Mutants of a minibinder against an ascorbate-specific EIIA component

The target was the ascorbate-specific PTS system EIIA component from Kocuria.

Target sequence: MAQLHELVTPESIRLDARAHDWRSAIRAAGKLLAKSGAGSPAFTKAMIKNVEEHGPYIVIAPGFAFAHAQAPDLVSRTAMSWARLKKPVKFGNADNDPVTLVAALASADSTQHIRAMRQLMSVVENQETRQQLETASNVDEFLAVLKRLNEW

Starting binder sequence: MIDEEKTKALQKNFAEAVKNGEEVDKDEVGRAMGELASKSPYYPYKFLAFFFKLLFKYGGDKKKYKQVKELADKFFDSSAEAMAQQ

Predicted structure:
């Protein structure tokens, strides 16, 4: 089972992503997945449709959205992207809006999906870790935060 | 709809147990969560959001924070095990 930081490459992280609404925020994270070769425009549409159908439950912590879709036929491998937004975006989640950080997960099967969710919880539950992700000066620093917490 | 009612009831029971400092049967939690997770990854996301909400609520209470974190770890481990057996 791949660890969380093994699902992410420097090419799948963007620290100055532009987004004007929640759909464009998800598209930013989806483009990073597509750029890495794991996602596609169709997978990005599936992630957006999931939020349209179920609401903004994907905003799982203050300022943080975790986009996903159950579309294994659209995914070539398990991978994750991270888009830090230049400006906060409202998703319609009264408790956790506005969002400044969007992660997206392309997963090949449901078991990997659940385990990635658990690992994600250990990364972002720490307030210090969230601050480090929000203030990282470059992609290498951002990735180092993810790597440090997931391995040890 | 029925599964959503079960989810809300389980979340309420966890929140009350943590608030009152009461112990939760981790094996029963694991079974209940595995059942919900086997139906859809949608339900684990609802619990992820719920656990983060409690962790932020109890950020100043080390005992309750630890209790919430242990429950969340058990929930996701049990969910992953249930999905792997399908």

All structures and changes in binding described here were computed, and none was measured.

The first mutant carried S79Y, in helix 4 of the binder, where serine lay against target I114. The mutation was expected to strengthen the complex greatly. Tyrosine met the same isoleucine, and its ring probably covered much more of that nonpolar side chain. This mutant became the template, the best design so far, on which further mutants were built and judged.

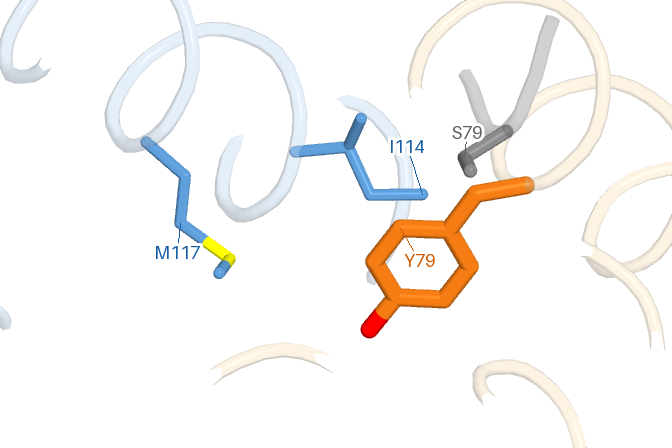
S79Y near target I114 and M117, with the old side chain in gray, the new in orange and target residues in blue. Only one of the repeated predictions is pictured each time, with dashes for its possible hydrogen bonds; the description keeps to bonds found in a majority of the models.

F52I, in helix 3, replaced a ring that touched target I60, A61, M121, V124 and E125. Set against the template, the mutant was indistinguishable in predicted binding and was not kept. Isoleucine reached all these partners except E125, suggesting that aromaticity was dispensable here.

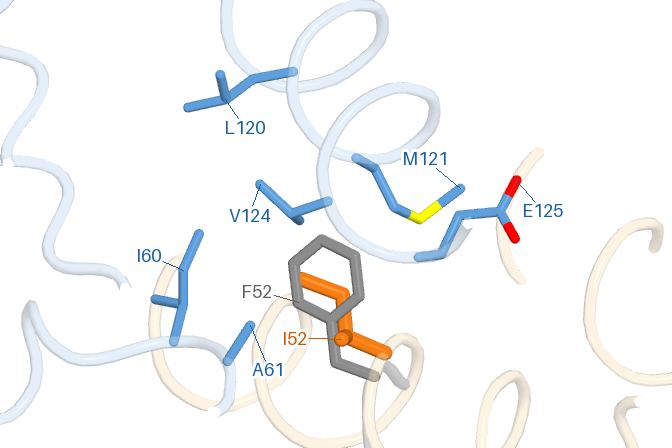
F52I among target I60, A61, M121, V124 and E125.

A82F enlarged a helix 4 residue that had no lasting contact with the target. The prediction: no change in binding. Phenylalanine found no partner either.

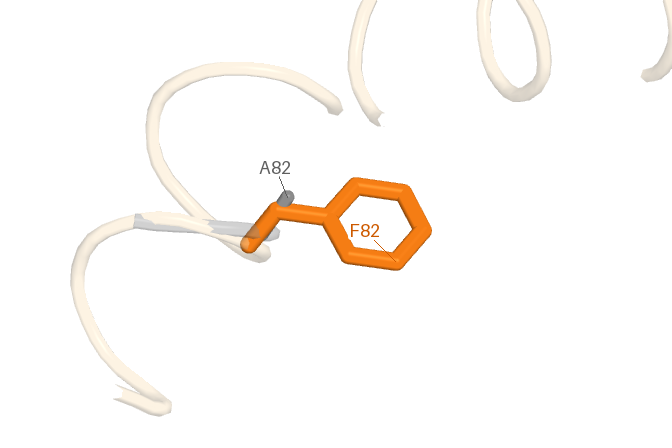
A82F, with no target residue near enough to be drawn.

F52V put a still smaller side chain into the patch around target I60, M121 and V124. After this mutation, the binder was predicted to bind as before. Valine reached only A61 and V124, but binder L55 now met target M121 and E125, perhaps compensating.

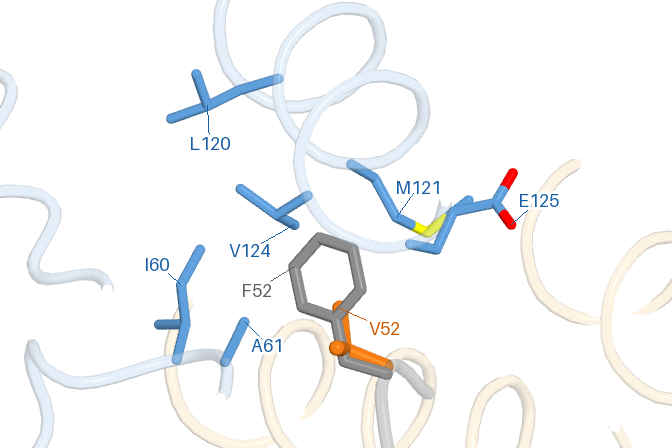
F52V among target I60, A61, M121, V124 and E125.

D73H removed a helix 4 carboxylate that formed a salt bridge with target R118. In the model, the mutant seemed to bind about as strongly as the template. Histidine hydrogen-bonded to R118 and touched target W152, which may have offset the lost charge pairing.

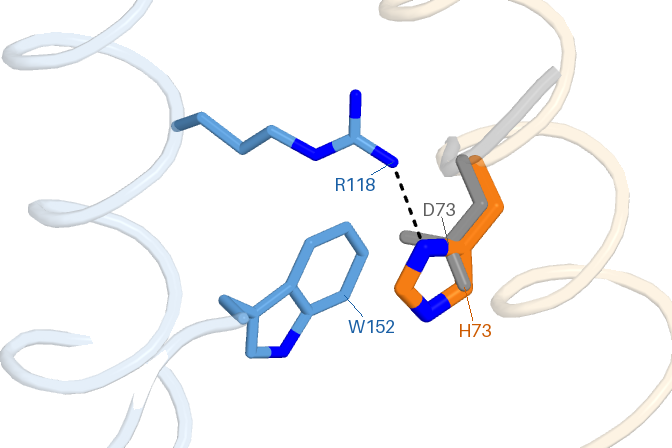
D73H beside target R118 and W152.

Y45F+L48A altered helix 3. The tyrosine had lain against target Y57, I58, I60, F66, H68 and M117 and hydrogen-bonded to H113, while the leucine touched target M117 and M121. The pair was expected to weaken the complex severely. No reliable bound arrangement emerged, so new contacts could not be assigned. Losing a hydroxyl and nonpolar bulk together was a plausible cause, though their shares were unknown.

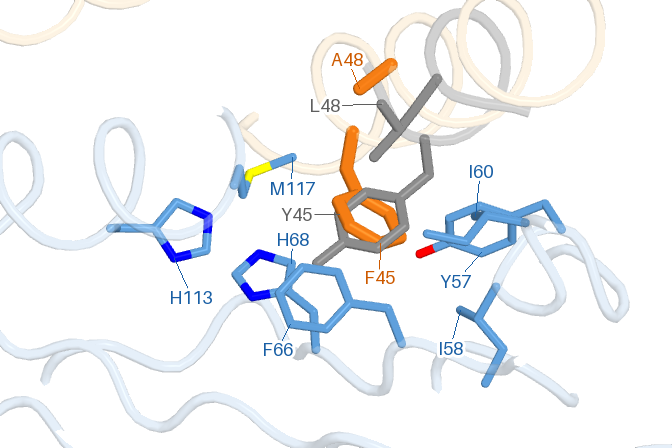
Y45F+L48A with target Y57, I60, F66, H68, H113 and M117.

F52I+F56M combined the earlier isoleucine with a mutation one turn along helix 3, where F56 touched target A61, P62, E125 and Q127. Compared with the template, its computed binding was superior. Methionine retained P62 and E125, I52 met all the former partners of F52, and binder L55 reached target M121 and E125. Since F52I alone had been neutral, the gain probably required F56M, whose flexible chain may have let the neighbors settle more closely. Both mutations entered the template.

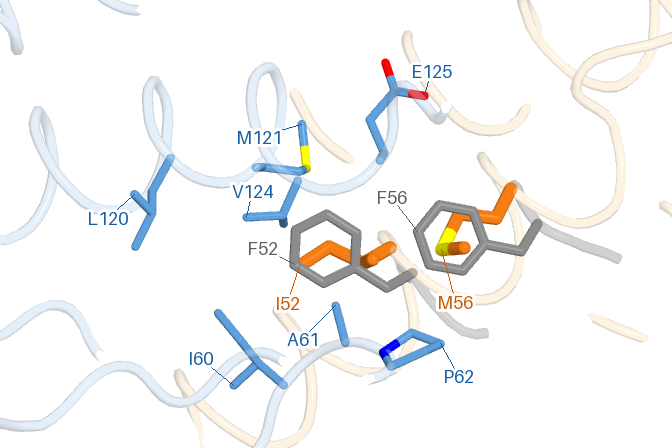
F52I+F56M against target I60, A61, P62, M121, V124 and E125.

P41D+Y45F replaced a helix 3 proline that touched target Q70 and removed the tyrosine hydroxyl, at a position hydrogen-bonded to target H113. The modelled result: a worse binder. Aspartate formed hydrogen bonds with target H68, Q70 and H113, while phenylalanine kept the ring contacts without the bond to H113. The new polar contacts apparently did not repay that loss, although this mutant alone could not separate the mutations.

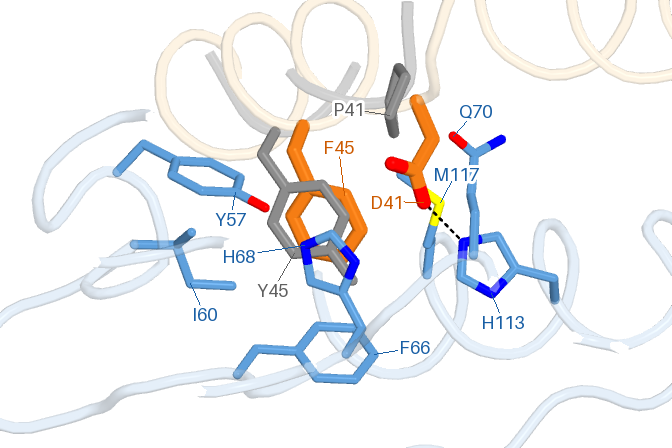
P41D+Y45F near target Y57, F66, H68, Q70 and H113.

I52Y+Y65K changed the isoleucine in the patch around target I60 and V124, along with a helix 4 tyrosine that lay against target E125 and hydrogen-bonded to it. Afterward, the binder was expected to bind more loosely. Lysine formed a salt bridge with E125, but Y52 touched only target A61 and V124, and binder L55 and K69 lost target M121. A hydroxyl-bearing ring may have fitted the nonpolar patch poorly, or lysine may have been an inadequate substitute for Y65.

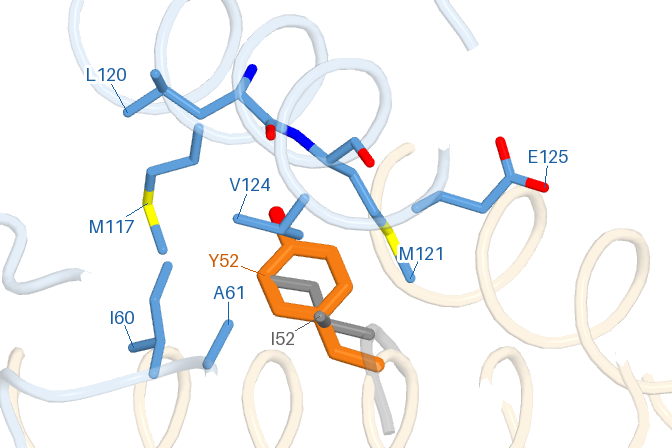
I52Y among target I60, A61, M121, V124 and E125.

P41D was next made alone, at the proline beside target Q70. It appeared, by prediction, to bind about as strongly as the template. Aspartate touched target H68 and Q70 and bonded to the Q70 backbone. This pointed to Y45F as the likely liability in P41D+Y45F, at least in that combination.

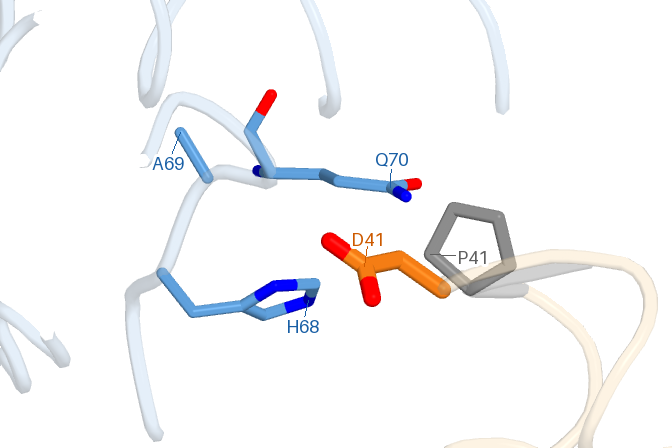
P41D beside target H68, A69 and Q70.

P44G replaced a helix 3 proline that only grazed target M117. The mutation was expected to strengthen the complex. Glycine made scarcely any contact either, but binder Y45 gained a hydrogen bond to the backbone of target F66, and binder P41 and Y79 reached target H68 and M117, respectively. Removing the rigid proline may have let the helix adjust its seating. P44G joined the template.

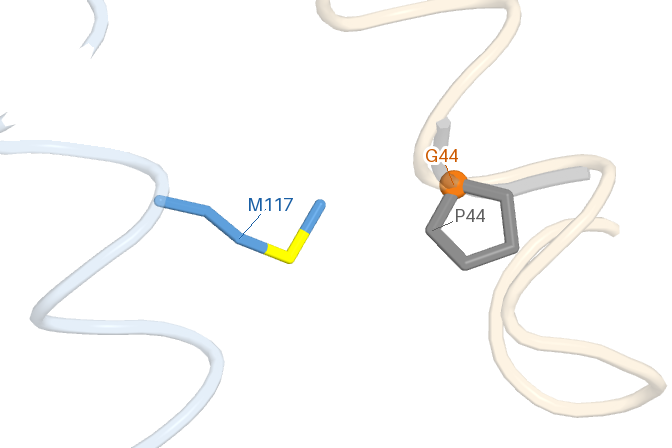
P44G near target M117.

Y45T removed the ring that lay against target Y57, I58, I60, F66, H68 and M117, together with its bond to the F66 backbone. Set beside the template, the mutant showed no clear difference in predicted binding. Threonine touched Y57 and hydrogen-bonded to H68, while binder L48 reached target F66. Given the phenylalanine mutants, a hydrogen-bonding group may have mattered more here than ring size. The template kept tyrosine.

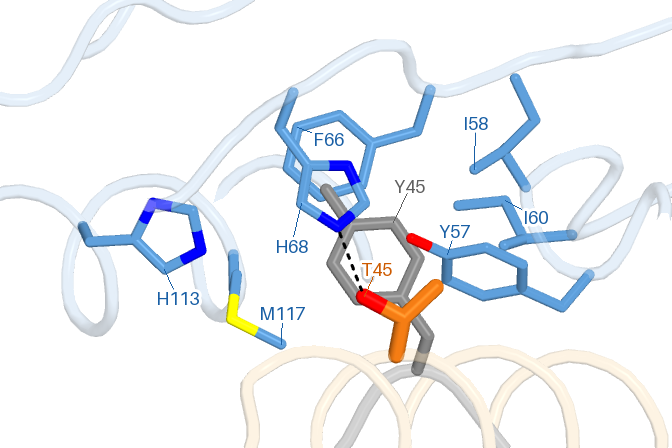
Y45T with target Y57, I58, I60, F66, H68 and M117.

A49G+A72Y changed a helix 3 alanine against target I60 and a helix 4 alanine against target M121. The computed outcome: a far worse binder. Glycine hardly reached I60, while tyrosine touched M121 and bonded to the backbone of target R118. Binder F76 lost M121, and binder Y45 lost I60 and its bond to target F66. Crowding by tyrosine, loosening of the helix by glycine, or both could have been responsible.

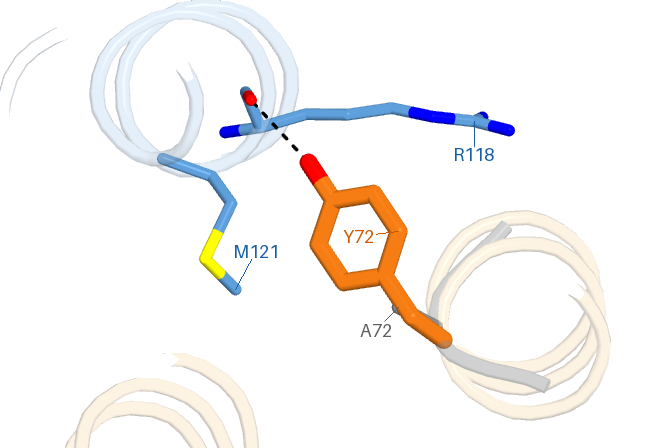
A72Y beside target R118 and M121.

D77F removed a salt bridge between helix 4 and target R118. After the mutation, the binder was expected to bind as before. Phenylalanine made no persistent contact, and binder D73 still paired with R118, which probably made the lost bridge dispensable.

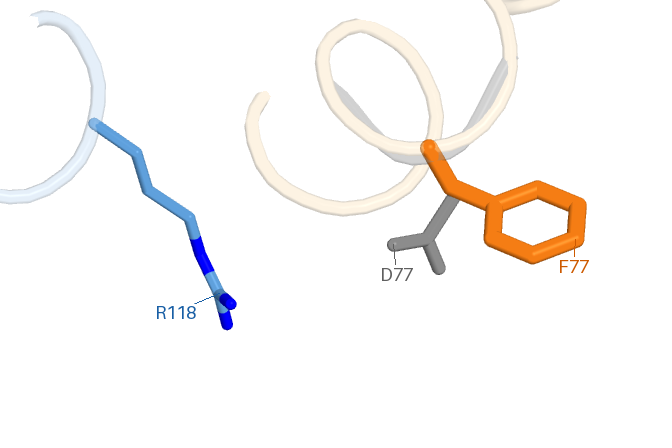
D77F near target R118.

M83D placed a charge late in helix 4, where methionine touched target S110 and I114. The modelled mutant seemed to bind about as well as the template. Aspartate stayed against I114 and hydrogen-bonded to S110, suggesting an edge position open to either chemistry.

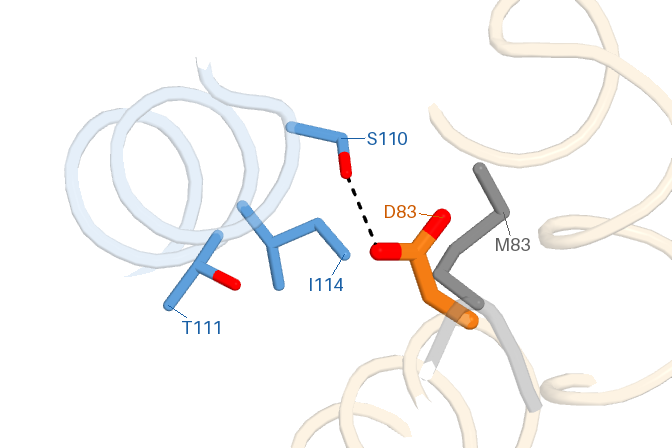
M83D near target S110, T111 and I114.

A80V enlarged a helix 4 alanine resting on target I114. It was expected to leave the strength of the complex unchanged. Valine kept that contact while binder M83 lost it, possibly an even exchange.

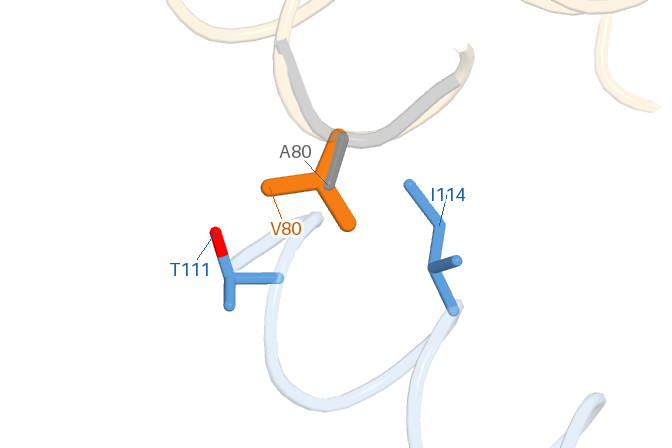
A80V beside target T111 and I114.

P41S replaced the proline that now touched target H68 and Q70. Against the template, its computed binding was indistinguishable. Serine only brushed those residues, so the proline's contacts probably contributed little.

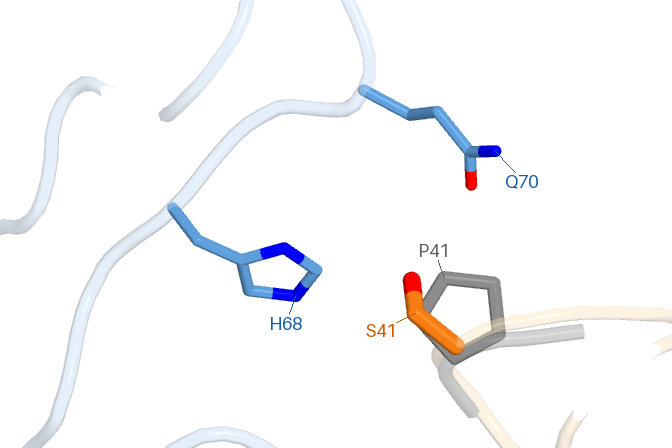
P41S near target H68 and Q70.

F76Q exchanged a helix 4 ring lying on target M117, R118 and M121 for an amide. The prediction: a worse binder. Glutamine retained only R118, and the likely cost was the loss of nonpolar cover over the methionines.

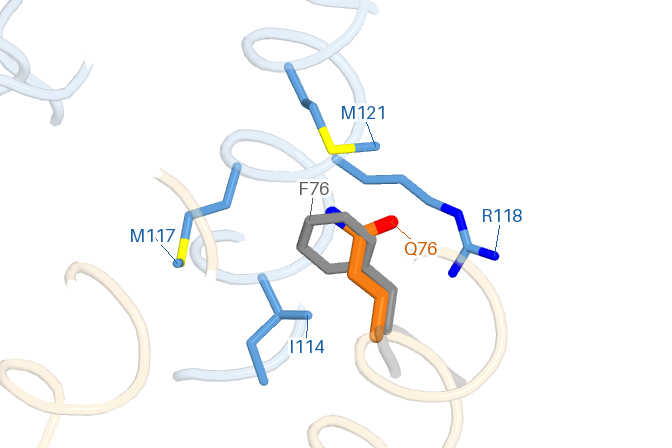
F76Q with target I114, M117, R118 and M121.

L48R introduced a charge where the helix 3 leucine sat among target I60, M117 and M121. After this mutation, the binder was predicted to bind far more loosely. Arginine kept those partners, reached target F66 and bonded to the M117 backbone. These additions probably could not pay for taking a charged group out of water and into nonpolar surroundings.

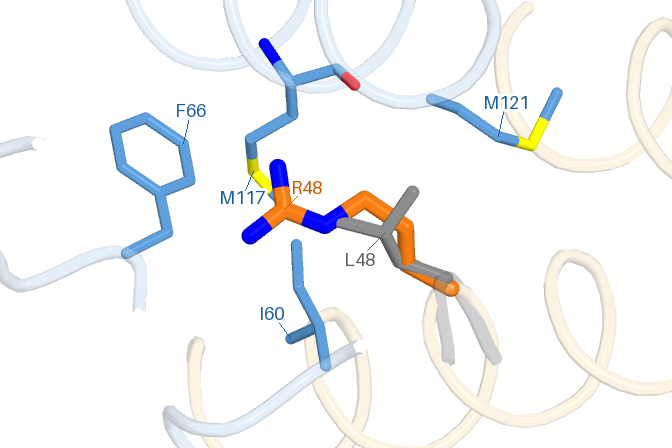
L48R among target I60, F66, M117 and M121.

The best design overall carried P44G+F52I+F56M+S79Y. It was predicted to bind far better than the start, with a confidently modelled interface.

Final binder sequence: MIDEEKTKALQKNFAEAVKNGEEVDKDEVGRAMGELASKSPYYGYKFLAFFIKLLMKYGGDKKKYKQVKELADKFFDSYAEAMAQQ

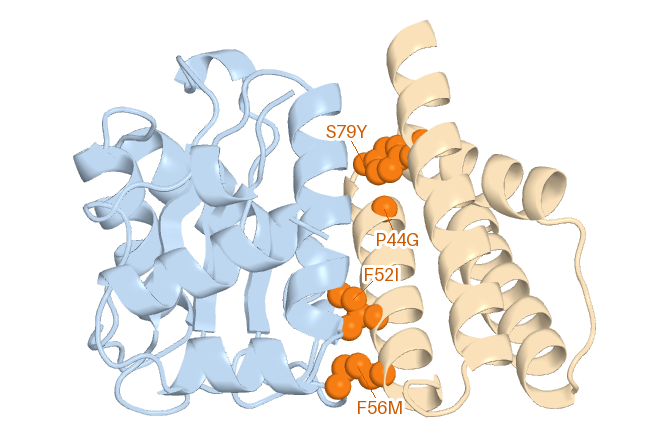
The whole final complex, with the target in pale blue, the binder in pale orange and side chains that differ from the start as orange spheres.

For this target, the predictions favored nonpolar cover from binder helices 3 and 4 over target I60, I114, M117, M121 and V124. On the binder, that meant leucine at 48, phenylalanine at 76 and tyrosine at 79, with a moderately sized hydrophobic residue at 52 accompanied by methionine at 56. They also favored glycine over proline at 44 and, less directly, a hydrogen-bonding side chain at 45, either tyrosine or threonine.

Binder positions 41, 73, 77, 80, 82 and 83 tolerated the single mutations tried, without predicted gain. The predictions disfavored a charge at 48 and a polar amide at 76. They also disfavored glycine at 49 with a bulky ring at 72, tyrosine at 52 with lysine at 65, and both pairings with phenylalanine at 45. Where polar groups entered the nonpolar center, modelled binding fell even when the mutant gained a hydrogen bond or salt bridge.